# Mutating a minibinder against a FeoA domain

The target was a FeoA domain-containing protein from Bowdeniella nasicola.

Target sequence: MTLAQLIAAAPRRGLHRRLPAGSLRITDIDVVPAARLRVREMGLRVGQVIRIAQRGAFGGLVLAIGTSRVAIDRATAQHISVEEIQP

Starting binder: SFFKISLDGIAIFIMDENGKFKKGENVPEKDVKKRVEELKKKYSKGVIYVYDAKNDKQEEFPIKPQ

None of these binders was made or assayed, so every structure and binding effect here is a prediction.

## Around the target's Ala57 and Phe58

The first variant put leucine in place of the binder's Ala53 and proline in place of its Glu60, and predicted affinity was lower. Both original residues had only grazed the target, and neither replacement held a contact. Elsewhere, the binder lost contacts with the target's Phe58, Arg69 and Arg74. Proline lacks a backbone NH and may have disturbed the strand at position 60. The starting design remained the running best.

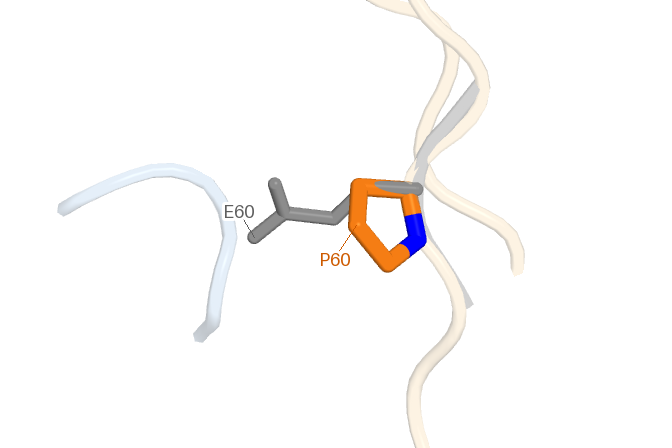
Proline in place of Glu60, with the old binder laid onto the new pose; old side chains are gray, new ones orange and target residues blue, though none is near enough to appear here. In every panel, a dashed line is a polar contact in that particular model; the description keeps to bonds found in a majority of the models.

With aspartate in place of Glu17 and serine in place of Tyr49, predicted affinity held level. Asp17 still touched the target's Phe58. Serine gave up the tyrosine's packing against target Gly56 and Ala57 and its hydrogen bond to the Ala57 backbone. The binder's Glu60 took over that bond, perhaps compensating.

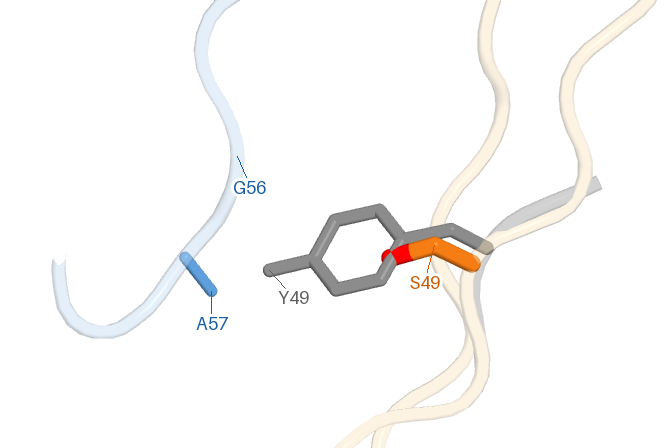
Serine in place of Tyr49, beside target Gly56 and Ala57.

Tryptophan in place of Glu17, with methionine in place of Asn18, left the binder about as likely to bind, by the model. Trp17 met the target's Phe58 as glutamate had, while position 18 lost its backbone hydrogen bond to target Arg74. Offering Phe58 an aromatic partner brought no evident gain.

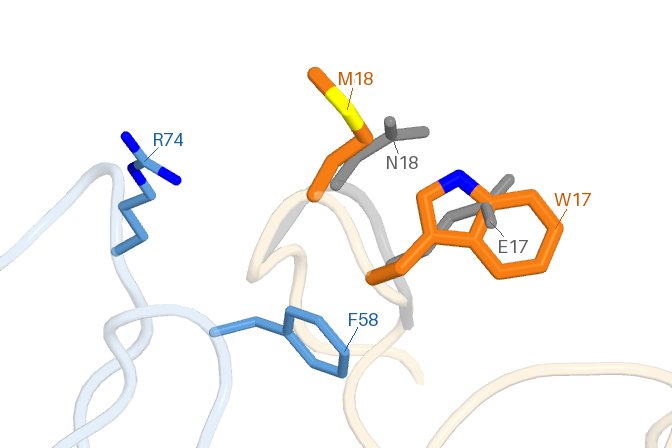
Tryptophan in place of Glu17 and methionine in place of Asn18, near target Phe58 and Arg74.

## The binder's first strand

Lysine in place of Phe2 and tryptophan in place of Ile5 were predicted to weaken binding severely, and the binder could no longer be placed reliably. Phe2 had rested against the target's Val39, Met42 and Ile72, a nonpolar patch ill suited to a charge. Ile5 had contacted target Val62 and paired backbones with Arg69, where tryptophan may have been too bulky. Either mutation could have been responsible.

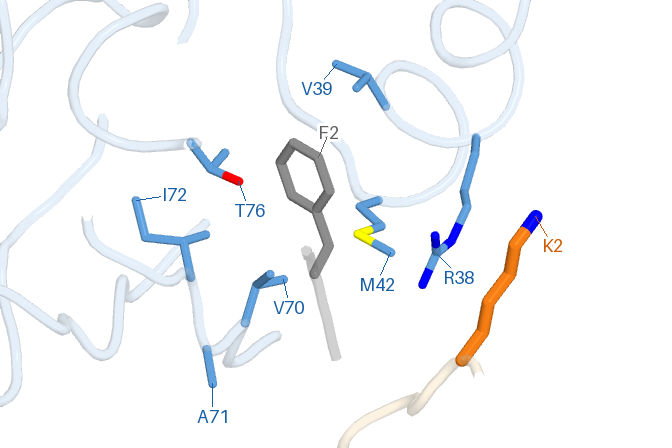
Lysine in place of Phe2, laid onto the earlier pose among target Val39, Met42 and Ile72.

## The flanks of the interface

The modelled interface was about as good with asparagine in place of both Asp56 and Gln58. Position 56 exchanged a salt bridge with the target's Arg51 for packing and a hydrogen bond at target Ala53. The shorter Asn58 still touched target Gln54 but lost the bond to the Arg55 backbone. Neither lost interaction seemed essential.

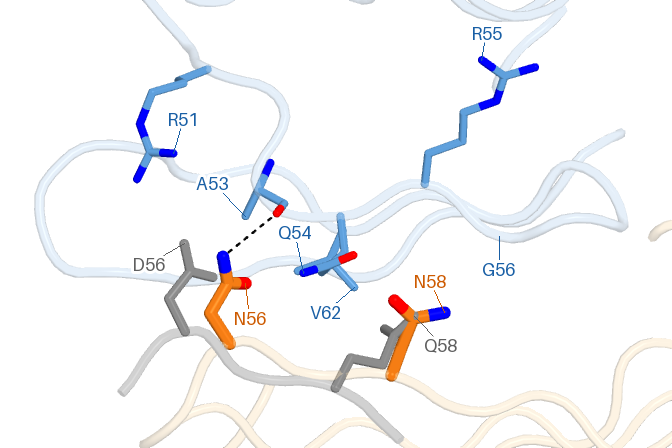
Asparagine in place of Asp56 and Gln58, near target Arg51, Ala53, Gln54 and Arg55.

Next came isoleucine in place of Asn18 and phenylalanine in place of Glu60, which lowered predicted affinity. Phe60 settled against the target's Ala57, but the binder's Tyr49 lost its hydrogen bond there, and position 18 lost its bond to target Arg74. That second loss had been tolerated with methionine, so it was unlikely to be the whole explanation.

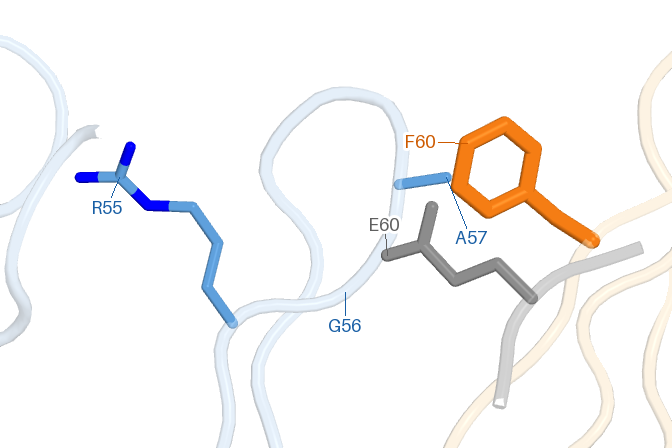
Phenylalanine in place of Glu60, beside target Arg55, Gly56 and Ala57.

## Along the target's Ala71 strand

The binder was less likely to bind, by the model, with arginine in place of Lys4 and threonine in place of Phe21. Arg4 gained packing against the target's Met42 and a hydrogen bond to its Glu41 backbone. However, threonine scarcely reached the surface that Phe21 had covered, target Ala71 through Asp73, and that loss probably outweighed the gains.

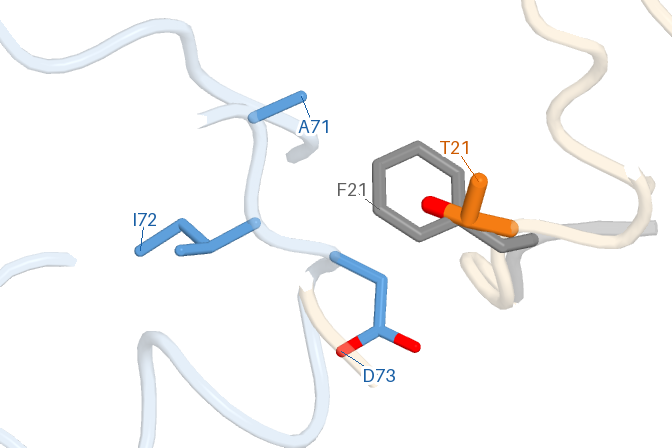
Threonine in place of Phe21, facing target Ala71, Ile72 and Asp73.

Methionine in place of Phe3 and aspartate in place of Phe13 made the modelled interface deteriorate sharply, leaving no trustworthy binding arrangement. Both rings had lain against the target's Ala71, and Phe3 had also paired backbones with it. Alanine's small side chain leaves room for large nonpolar neighbors, so removing both rings and introducing a charge plausibly undid this cluster.

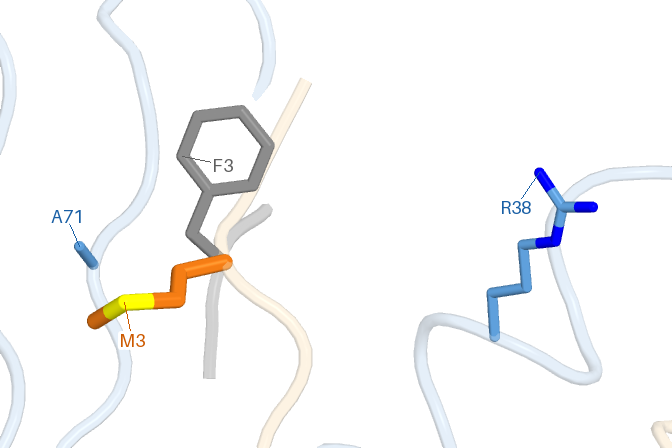
Methionine in place of Phe3, with target Arg38 and Ala71.

Predicted affinity also fell with tryptophan in place of Phe21 and aspartate in place of Glu60. Trp21 covered the same target residues but lost the backbone hydrogen bond to Asp73, while Asp60 kept no lasting contact. The larger ring may have fitted less well, although every variant altering Glu60 had also fared worse.

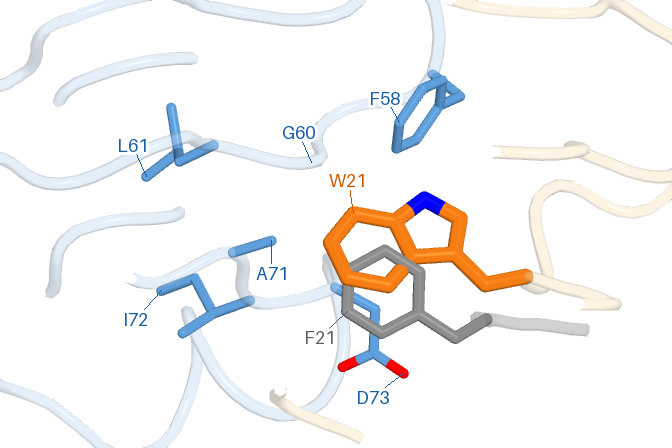
Tryptophan in place of Phe21, near target Phe58, Ala71, Ile72 and Asp73.

## The first strand and the outer contacts

Leucine in place of Phe2, together with histidine in place of Tyr49, was predicted to strengthen binding. Leu2 kept the phenylalanine's contacts, added the target's Arg38 and Val70, and formed a backbone hydrogen bond to Arg38. His49 preserved tyrosine's interactions with target Gly56 and Ala57. Branched leucine may have nestled better between the target's helix and strand, though its effect was not isolated. This variant became the running best, carrying both mutations forward.

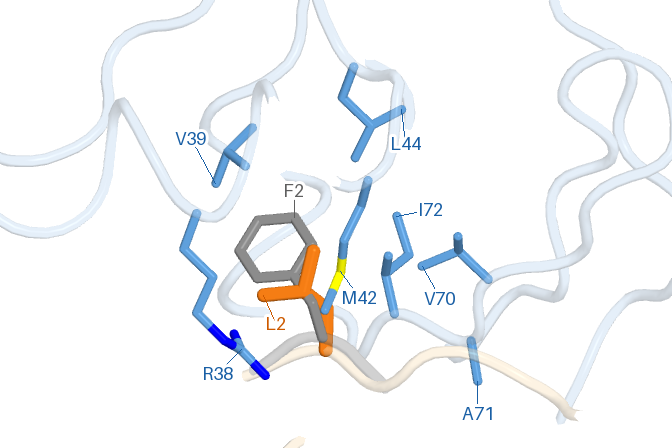
Leucine in place of Phe2, among target Arg38, Val39, Met42, Val70 and Ile72.

With phenylalanine in place of both Ile5 and Glu17, predicted affinity was far lower. Both positions kept their target partners, so the contacts did not explain the drop. Position 17 had tolerated tryptophan, whereas both variants with an aromatic residue at position 5 had fared badly, suggesting limited room beside the target's Val62 and Arg69.

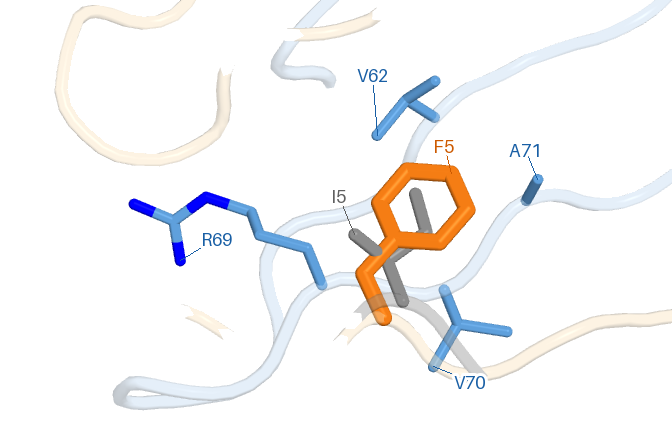
Phenylalanine in place of Ile5, against target Val62, Arg69, Val70 and Ala71.

Tyrosine in place of Glu17 and leucine in place of Gln58 made little difference to predicted binding. Tyr17 touched the target's Phe58, and Leu58 stayed against target Gln54 without glutamine's hydrogen bond to the Arg55 backbone. Both positions seemed to accept polar and nonpolar residues alike.

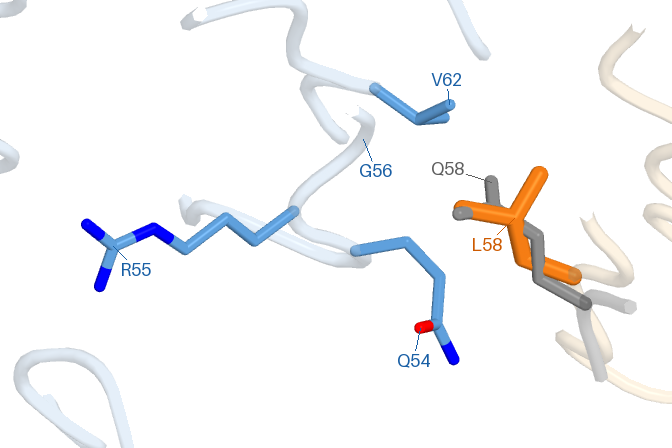
Leucine in place of Gln58, near target Gln54 and Arg55.

The modelled interface deteriorated with glutamine in place of Phe3 and tyrosine in place of Lys20. Gln3 retained the backbone pairing with the target's Ala71 but lost the side-chain packing, and Tyr20's new contact with target Ala75 did not make up the difference. Strand pairing apparently worked best with a nonpolar ring alongside it.

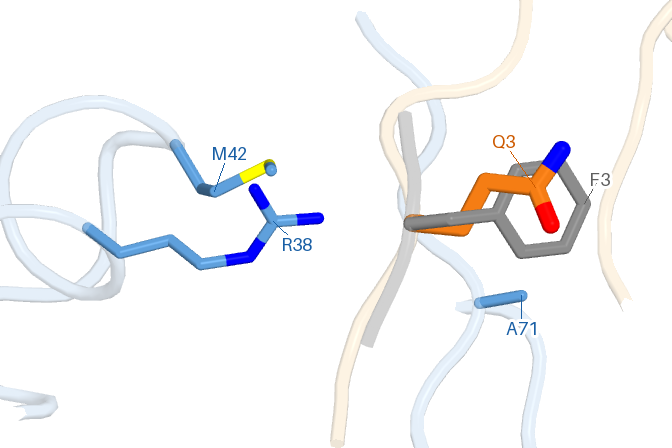
Glutamine in place of Phe3, with target Arg38, Met42 and Ala71.

Phenylalanine in place of Leu2, with methionine in place of Gln58, left predicted affinity much as it was. The restored ring lost the target's Val70 but kept the Arg38 hydrogen bond, so that bond did not require leucine. Met58 touched target Gln54 without bonding to Arg55. Any advantage of leucine was either small or masked by the accompanying mutation.

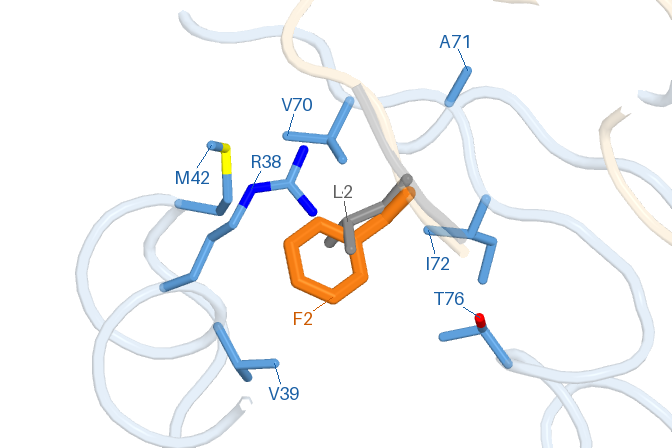
Phenylalanine in place of Leu2, among target Arg38, Val39, Met42 and Ile72.

## The periphery and the binder's body

Leucine in place of Lys22 and methionine in place of Gln58 made the binder more likely to bind, by the model. Position 22 had no persistent target contact before or after, and Met58 again simply lay against the target's Gln54. The binder's Ile5 gained target Val70, while its Leu2 lost packing with Arg38. These shifts offered no clear explanation, and Leu22 may have acted through the binder's own fold. Both mutations joined the running best.

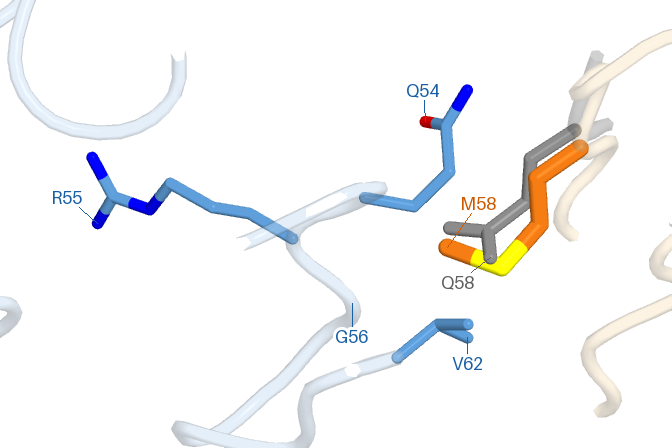
Methionine in place of Gln58, near target Gln54 and Arg55.

Predicted affinity rose with leucine in place of Met15 and tyrosine in place of Lys64. Leu15 kept the target's Asp73 but gave up its Phe58 and Gly60, and position 64 stayed clear of the interface. The binder's Leu2 regained target Arg38, while backbone hydrogen bonds to target Asp73, Arg74 and Ala75 were lost. The contacts did not account for the gain. This variant became the running best.

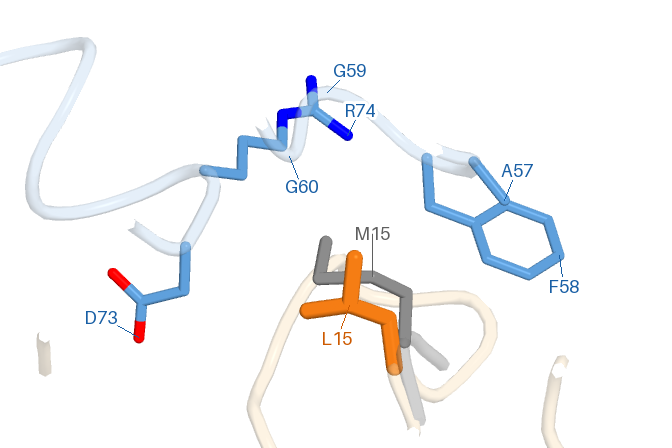
Leucine in place of Met15, near target Phe58, Gly60 and Asp73.

The modelled interface neither improved nor deteriorated appreciably with valine in place of Ile48 and proline in place of Ala53. Position 48 stayed off the target, and Pro53 only brushed target Arg69, as alanine had. The binder's Asp56 gained salt bridges to target Arg51 and Arg69, perhaps offset by Ile5 losing target Val70 and Ala71.

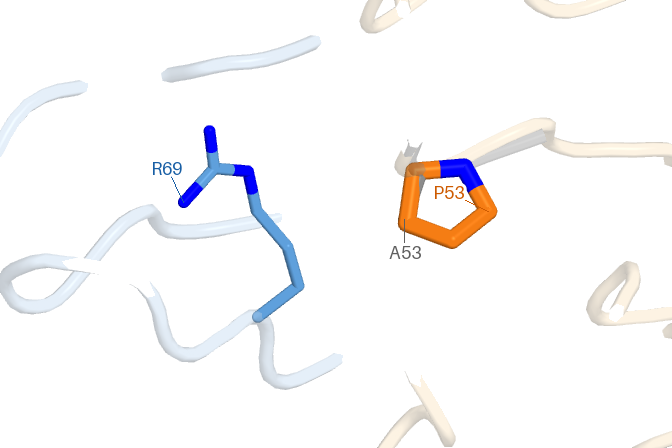
Proline in place of Ala53, beside target Arg69.

Valine in place of Ile14 and asparagine in place of Lys20 had no clear effect on predicted affinity. Position 14 remained without a target partner, and Asn20 only skimmed the target's Asp73 and Ala75. The binder's Phe21 recovered its backbone hydrogen bond to Asp73 without evident benefit.

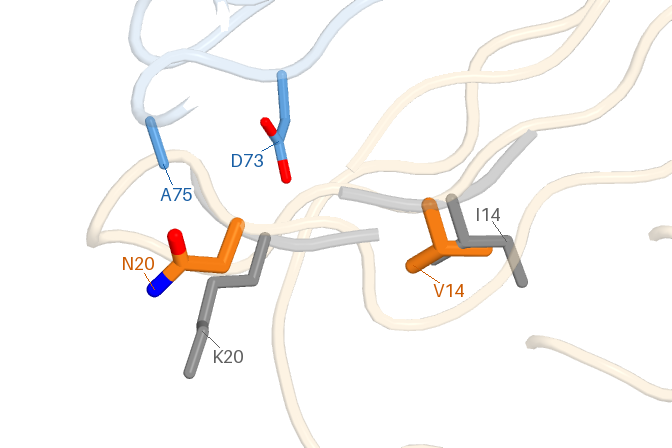
Asparagine in place of Lys20 and valine in place of Ile14, with target Asp73 and Ala75.

## The whole interface

The best design overall carried Leu2, Leu15, Leu22, His49, Met58 and Tyr64. Its predicted affinity was far higher than the starting binder's, and its interface was modelled with confidence.

Final binder: SLFKISLDGIAIFILDENGKFLKGENVPEKDVKKRVEELKKKYSKGVIHVYDAKNDKMEEFPIYPQ

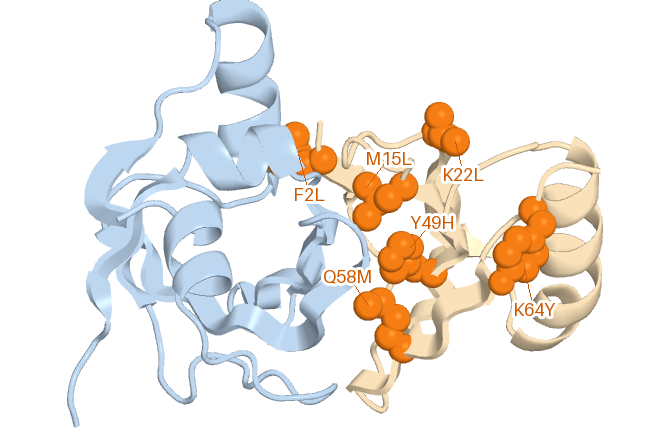
The final complex, with the target pale blue, the binder pale orange and the mutated side chains as orange spheres.

The predictions favored a binder whose first residues paired backbones with the target's Arg69, Ala71 and Asp73, with nonpolar side chains covering that strand. Binder position 2 suited leucine or phenylalanine against target Val39, Met42 and Ile72. Position 5 did best as isoleucine beside target Val62, and positions 3, 13 and 21 as phenylalanines around target Ala71. Because mutations came in pairs, these individual preferences remained inferences.

Toward the edges, the predictions favored keeping the binder's Glu60 and accepted histidine or tyrosine at position 49, against target Gly56 and Ala57. Binder positions 17 and 58 were permissive, and extra salt bridges brought no clear reward. They argued against charged or polar replacements in the nonpolar core, aromatic bulk at position 5, and either shrinking or enlarging Phe21.